# A minibinder against the helical face of a bacterial DUF5615 protein

The surface covered by the binder centred on a short helix of the target, a bacterial DUF5615 domain-containing protein. Glutamates lay there among nonpolar side chains, with a tyrosine-bearing loop on one side and a histidine-rich stretch on the other. A 69-residue minibinder addressed this surface with two helices.

Target sequence: MSFLADESCDFSVIHALRSVGYPVKAVAEIYPSLPDEMVLELAVAENRLLITEDKDFGEWVFAHQHAMMGVLLIRYPASMRASMVAAVIDLIEGHATELDSSFTVLEPGRARIRKKFKD

Starting binder sequence: MASIRFDIRGETVTVTGEPSDRLFLNAFRALFARYLRDPDFPFETYRALLRPFFEGLGDYRAAERRRRQ

All structures and binding outcomes here were computed, and none was measured. Each trial introduced one or more mutations into the template, the best design up to that point, and was judged against it.

## The central helix and its flanks

In trial 1, the predicted binding verdict on Phe54→Gly was strongly unfavorable. Phe54, on the binder's second helix, had rested against the target's Met38, Glu41, Leu42 and Ala45, while making a backbone hydrogen bond to Tyr31. With glycine, the complex could not be modelled reliably. Removing the ring probably emptied a central nonpolar contact, and glycine's flexibility may also have loosened the helix.

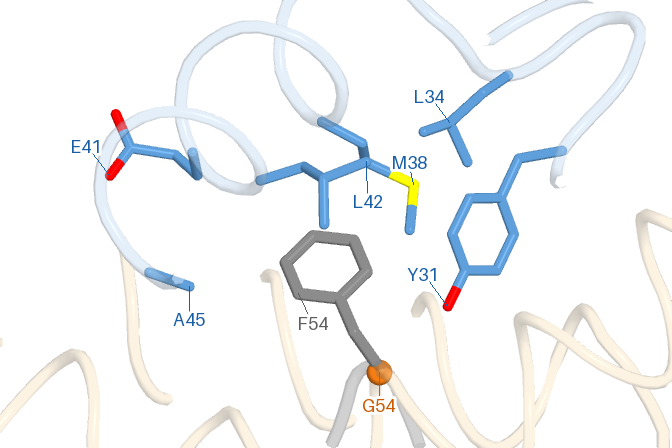
Phe54→Gly overlaid on the template's pose near target Tyr31, Met38, Leu42 and Ala45, with the old side chain gray, the new orange and target residues blue. Dashes in these pictures mark polar contacts in a single prediction; only those that persist from model to model count as bonds in the text.

With Phe28→Leu, Arg29→Thr, Leu36→Ser and Gly58→Ala together in trial 2, the complex was predicted to form far less readily. On the first helix, Phe28 had covered the target's Glu37, Met38 and Glu41, and Arg29 had made a salt bridge to Glu37. Leu36 had no consistent partner, and Gly58, on the second helix, only grazed target Tyr31. No dependable pose emerged. Loss of the charge pair was a plausible cause, but no mutation could be singled out.

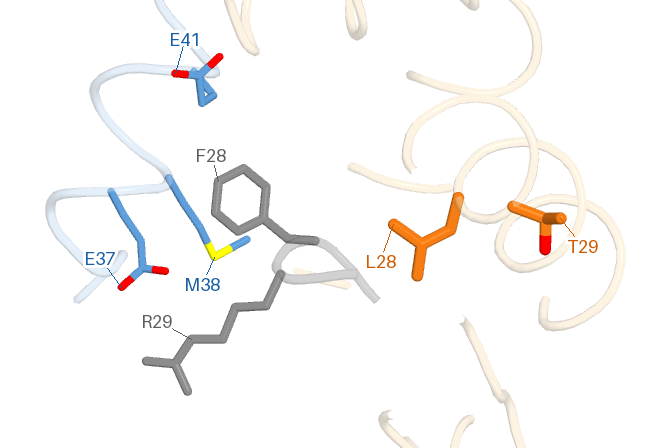
Phe28→Leu and Arg29→Thr overlaid on the template's pose beside target Glu37, Met38 and Glu41.

In trial 3, the Phe32→Arg variant's predicted engagement with the target intensified, and it became the template. The phenylalanine, on the first helix, had lain against the target's Glu41. Arginine kept that contact and added a salt bridge, suggesting that a long chain with a positive tip suited this acidic neighbour better than a neutral ring. Elsewhere, binder Leu36 met target His66, and binder Arg51 hydrogen-bonded to the backbone of Ala45.

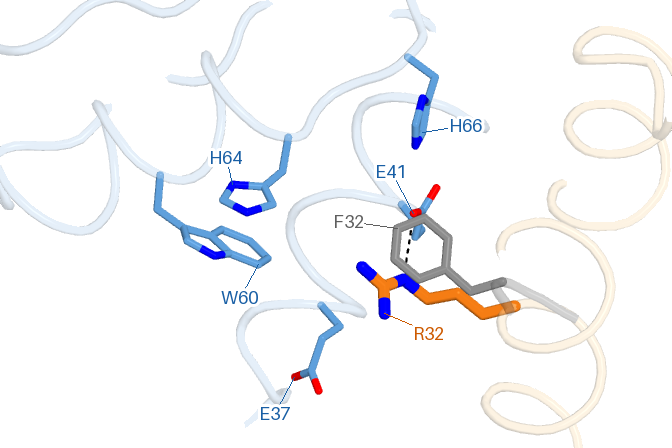
Phe32→Arg among target Glu37, Glu41, His64 and His66.

## The connecting loop and the second helix

The Phe41→Leu mutant of trial 4 looked no different in predicted binding, and the template was retained. The binder's residue 41 sat in the loop between its helices, where neither side chain touched the target consistently. Exchanging one nonpolar group for another apparently mattered little there.

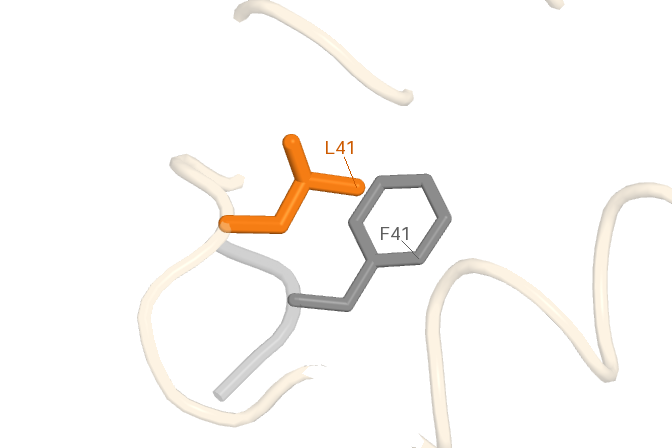
Phe41→Leu in the binder, with no target residue close enough to show.

Trial 5 combined Phe6→Met, Arg22→Gln, Tyr35→Phe and Phe41→His, and the computed verdict was severely detrimental. Only Tyr35, on the first helix, had made regular contact with the target, at His66. Phe6 lay in the binder's first strand, Arg22 in its first helix and Phe41 in the loop. The variant could not be placed with confidence. A disturbance of the binder's own fold was conceivable, but the contacts did not identify a cause.

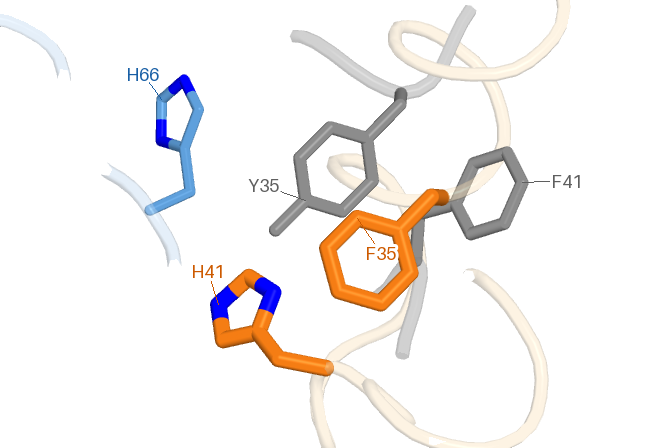
Tyr35→Phe and Phe41→His in the binder, shown with target His66.

For Tyr46→His in trial 6, the modelled effect on binding was heavily unfavorable. From the second helix, Tyr46 had both leaned on the target's Glu41 and hydrogen-bonded to it. The histidine variant yielded no trustworthy complex. Histidine can also donate a hydrogen bond, but its shorter reach probably kept it from standing in for the tyrosine hydroxyl.

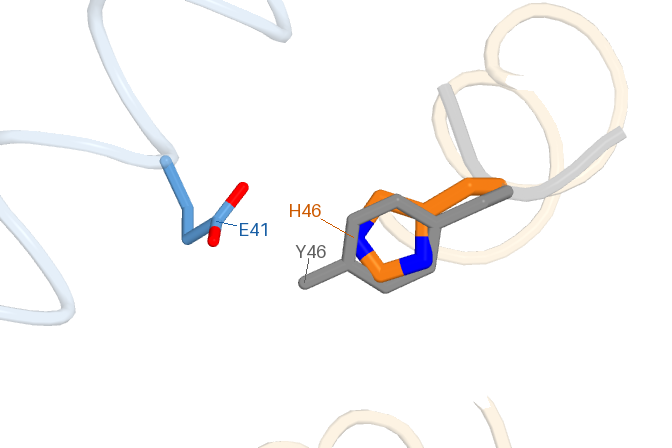
Tyr46→His overlaid on the template's pose next to target Glu41.

After Arg65→Met in trial 7, the complex was expected to form about as readily as before, so the mutation was not adopted. Arg65, near the end of the second helix, had merely brushed the target's Ile30, and methionine found no lasting partner. The charge seemed dispensable at this fringe.

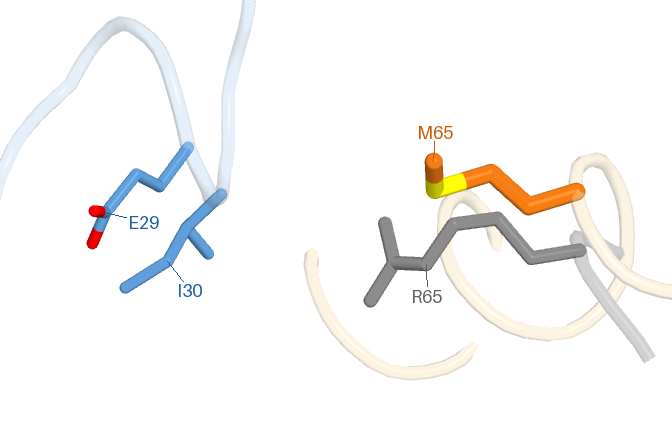
Arg65→Met near target Glu29 and Ile30.

## The first helix and the histidine rim

In trial 8, Tyr35→Phe alone strengthened the predicted engagement and was carried into the template. Both rings lay against the target's His66, so the contacts did not explain the gain. The tyrosine hydroxyl had shown no hydrogen bond to the target, and removing it may have spared the cost of drawing a polar group out of water. The same mutation had been present in trial 5, whose poor result therefore probably depended on its companions.

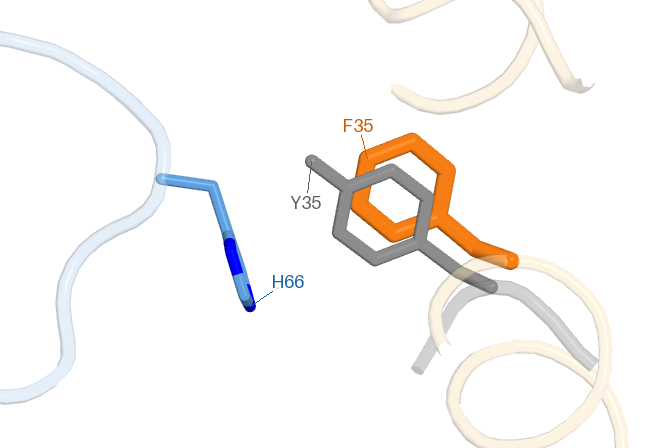
Tyr35→Phe beside target His66.

The Phe24→Pro mutant of trial 9 looked like a large step backward in the predictions. Phe24, early in the first helix, had made only glancing contact with the target's Met38, yet no credible pose was found with proline. Proline lacks the amide hydrogen used in helical hydrogen bonding, so distortion of the helix, or loss of the ring's support within the binder, seemed likelier than a direct interface effect.

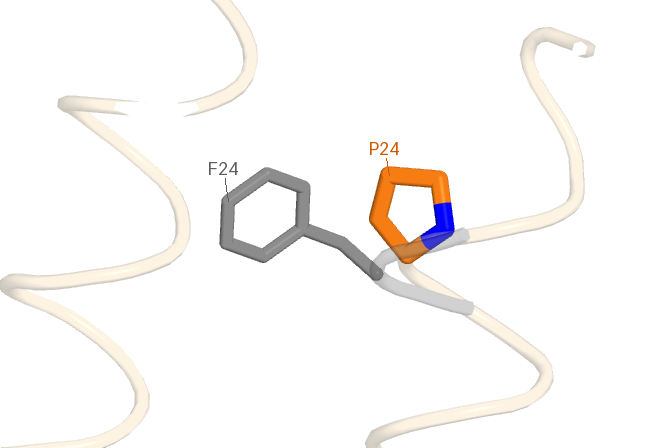
Phe24→Pro in the binder, with no target residue near enough to draw.

Trial 10 evaluated Phe35→Gln, and the computed verdict was detrimental. The ring had rested on the target's His66, whereas glutamine held no stable contact. Across the residues tried here, phenylalanine led both tyrosine and glutamine, which suggested a preference for a flat, nonpolar surface at this rim.

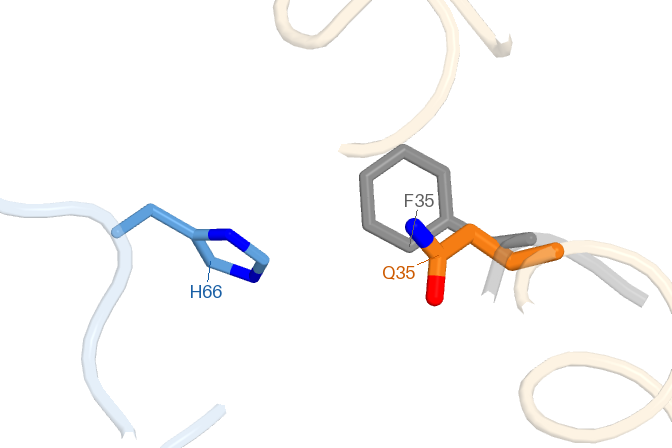
Phe35→Gln beside target His66.

For trial 11, which joined Phe28→Ile, Phe43→Leu, Thr45→Glu and Pro52→Arg, the predicted binding verdict was favorable, and all four entered the template. Ile28 kept the target's Met38 and Glu41 but gave up Glu37. On the second helix, Leu43 kept Ala67 and released Val44, while positions 45 and 52 stayed clear of the target.

The neighbours shifted as well. Binder Leu25 reached target Pro35, Arg29 reached Met38, and Tyr46 moved its nonpolar contact from Glu41 to Val44. Binder Phe53 left Met38, and Arg61 no longer lay against Tyr31. Smaller side chains may have let the helices settle differently, and removing a proline may have steadied the second helix, but the credit belonged to the set.

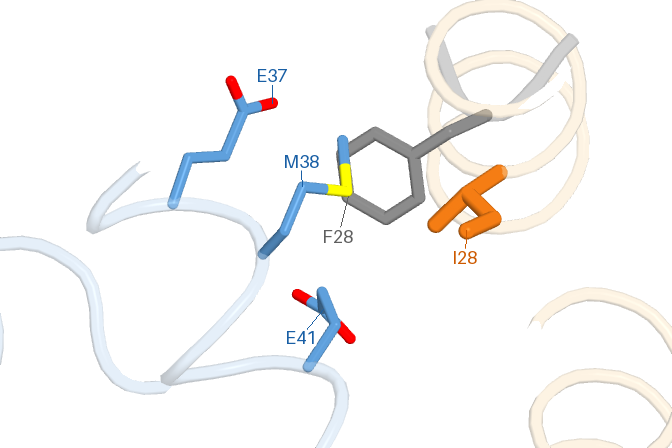
Phe28→Ile with target Glu37, Met38 and Glu41.

## The leucine contacts and the adjoining loop

With Leu50→Ile in trial 12, the complex was predicted to form less readily. Leu50, on the second helix, had spanned the target's Glu41, Val44 and Ala45, and isoleucine lost Val44. Binder Tyr46 also slipped from Val44 back to Glu41, Phe53 regained Met38, and Arg29 and Arg32 lost their nonpolar contacts with Met38 and Glu41, respectively. Isoleucine has the same volume as leucine but branches nearer the backbone, a shape that probably fitted this site less well.

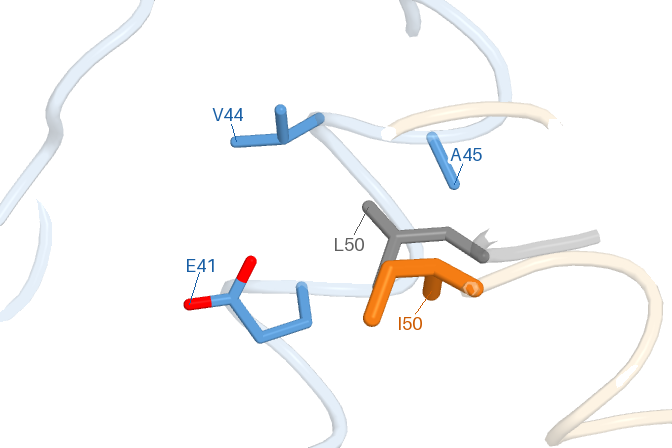
Leu50→Ile facing target Glu41, Val44 and Ala45.

In trial 13, the Leu57→Ile variant's modelled engagement remained about steady, and the template stood. Either side chain, farther along the second helix, lay against the target's Tyr31. Small rearrangements on the first helix, including binder Leu25 moving from Pro35 to Glu37, brought no net benefit. This outer site seemed to tolerate a change of branching that position 50 had not.

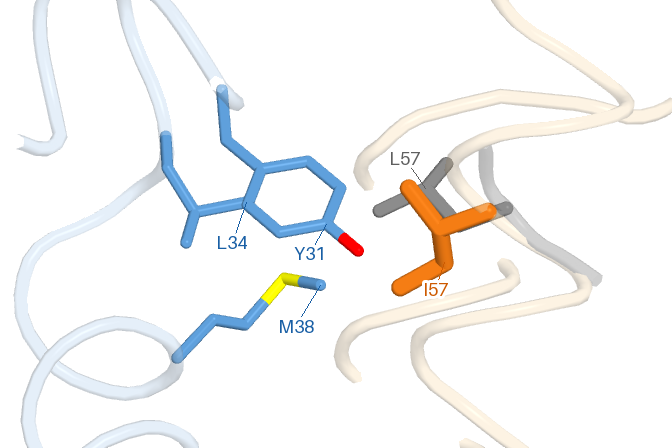
Leu57→Ile near target Tyr31, Leu34 and Met38.

The Pro42→Ser mutant of trial 14 looked like an improvement in the calculations and became the template. Neither residue, in the binder's connecting loop, made sustained contact with the target. However, binder Arg32 gained target His64, Phe35 gained Met68, and Leu25 exchanged Pro35 for Glu37, while Arg29 and Arg32 gave up nonpolar contacts with Met38 and Glu41. Any benefit was presumably indirect, with a more flexible loop perhaps letting the first helix settle toward the rim.

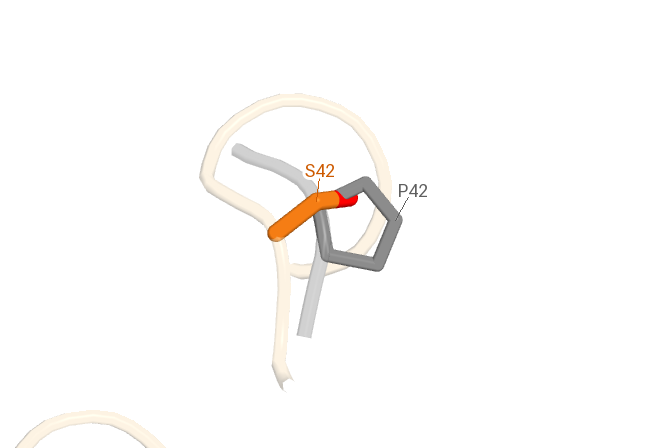
Pro42→Ser in the binder, with no target residue within drawing range.

Trial 15 returned to Phe41→Leu on this template, and the computed verdict was inconsequential. The binder's residue 41 again stayed off the target in both forms, even with serine beside it. Phenylalanine was retained.

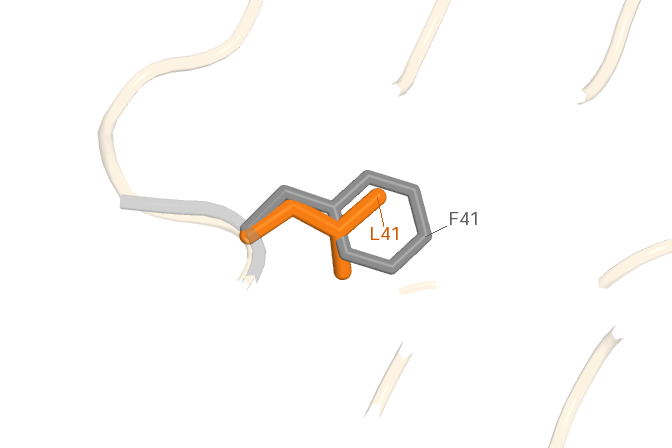
Phe41→Leu in the binder, without any target residue close enough to appear.

## The glutamates and the exposed backbone

In trial 16, the predicted verdict on Arg29→Phe, Arg32→Glu, Arg47→Tyr and Arg51→Met was strongly unfavorable. Arg29 and Arg32 had made salt bridges to the target's Glu37 and Glu41, and Arg32 had also bonded to the backbone of His64. On the second helix, Arg47 had hydrogen-bonded to Asn47 and the backbone of Val44 and Met68, and Arg51 to the backbone of Ala45. No reliable complex remained. Stripping these donors and placing a negative charge beside Glu41 probably both hurt, although their shares could not be separated.

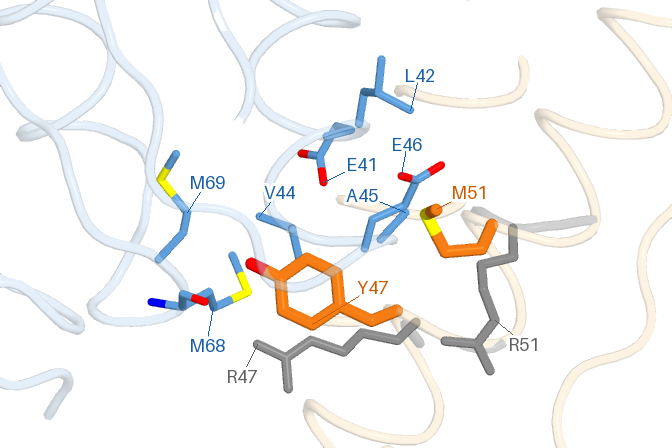
Arg47→Tyr and Arg51→Met overlaid on the template's pose near target Val44, Ala45, Glu46 and Met68.

Following Ile28→Met in trial 17, the complex was expected to form about as readily, and isoleucine stayed. Methionine kept the target's Met38 and Glu41 and extended to Glu37. Binder Arg32 gained a salt bridge to Glu37 but lost His64, Phe35 moved from Met68 to His66, and Phe53 regained Met38. The gains and losses appeared to cancel.

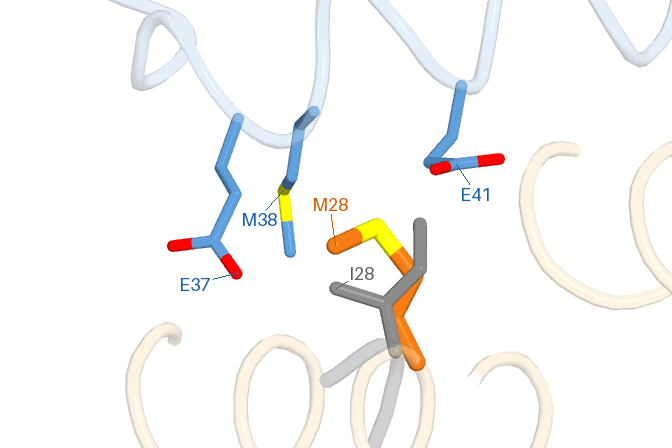
Ile28→Met against target Glu37, Met38 and Glu41.

In trial 18, the Arg32→Asn variant's predicted engagement faded sharply. Arginine had linked the target's Glu41 to His64, whereas the short, neutral asparagine only skimmed Glu41 and His66. Binder Phe35, Tyr46 and Arg47 all lost their hold on target Met68. Together with trial 3, this suggested that the position benefited from length and positive charge, which polarity alone could not replace.

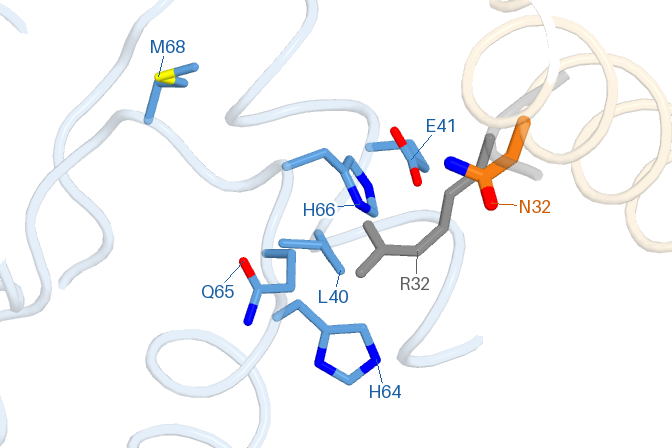
Arg32→Asn among target Glu41, His64, His66 and Met68.

## The assembled interface

The best design was the template from trial 14, carrying Phe28→Ile, Phe32→Arg, Tyr35→Phe, Pro42→Ser, Phe43→Leu, Thr45→Glu and Pro52→Arg. Its interface was modelled with confidence, and its predicted binding was far better than that of the starting design.

Final binder sequence: MASIRFDIRGETVTVTGEPSDRLFLNAIRALRARFLRDPDFSLEEYRALLRRFFEGLGDYRAAERRRRQ

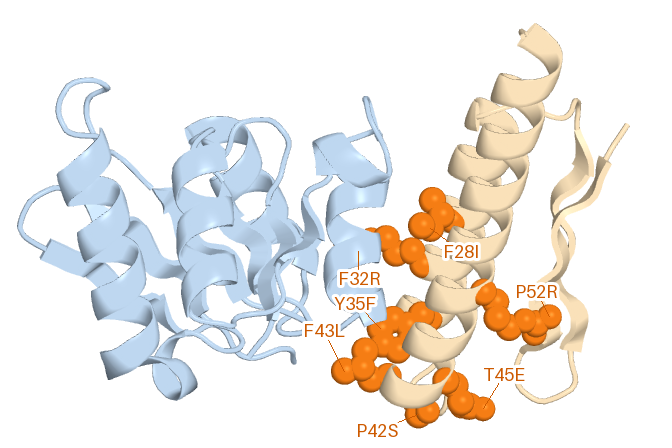
The whole final complex, with the target pale blue, the binder pale orange and side chains that differ from the start as orange spheres.

The predictions favored a nonpolar centre on the target's helix, with the binder's Phe54 over Met38, Leu42 and Ala45, and Leu50 reaching Val44. Position 28 accepted isoleucine or methionine, position 57 leucine or isoleucine, and the rim near target His66 and Met68 preferred phenylalanine at position 35.

They also favored long side chains directed at the target's Glu41, with Arg32 supplying a salt bridge and Tyr46 a hydrogen bond. Binder Arg29 paired with Glu37, while Arg47 and Arg51 bonded to exposed backbone, though these arginines were never changed singly. In the binder's loop, serine was preferred to proline at position 42.

The changes to avoid, by these predictions, were removing the ring at binder position 54, shortening the residues at 32 or 46, replacing the interface arginines wholesale, and introducing isoleucine at 50, glutamine at 35 or proline at 24.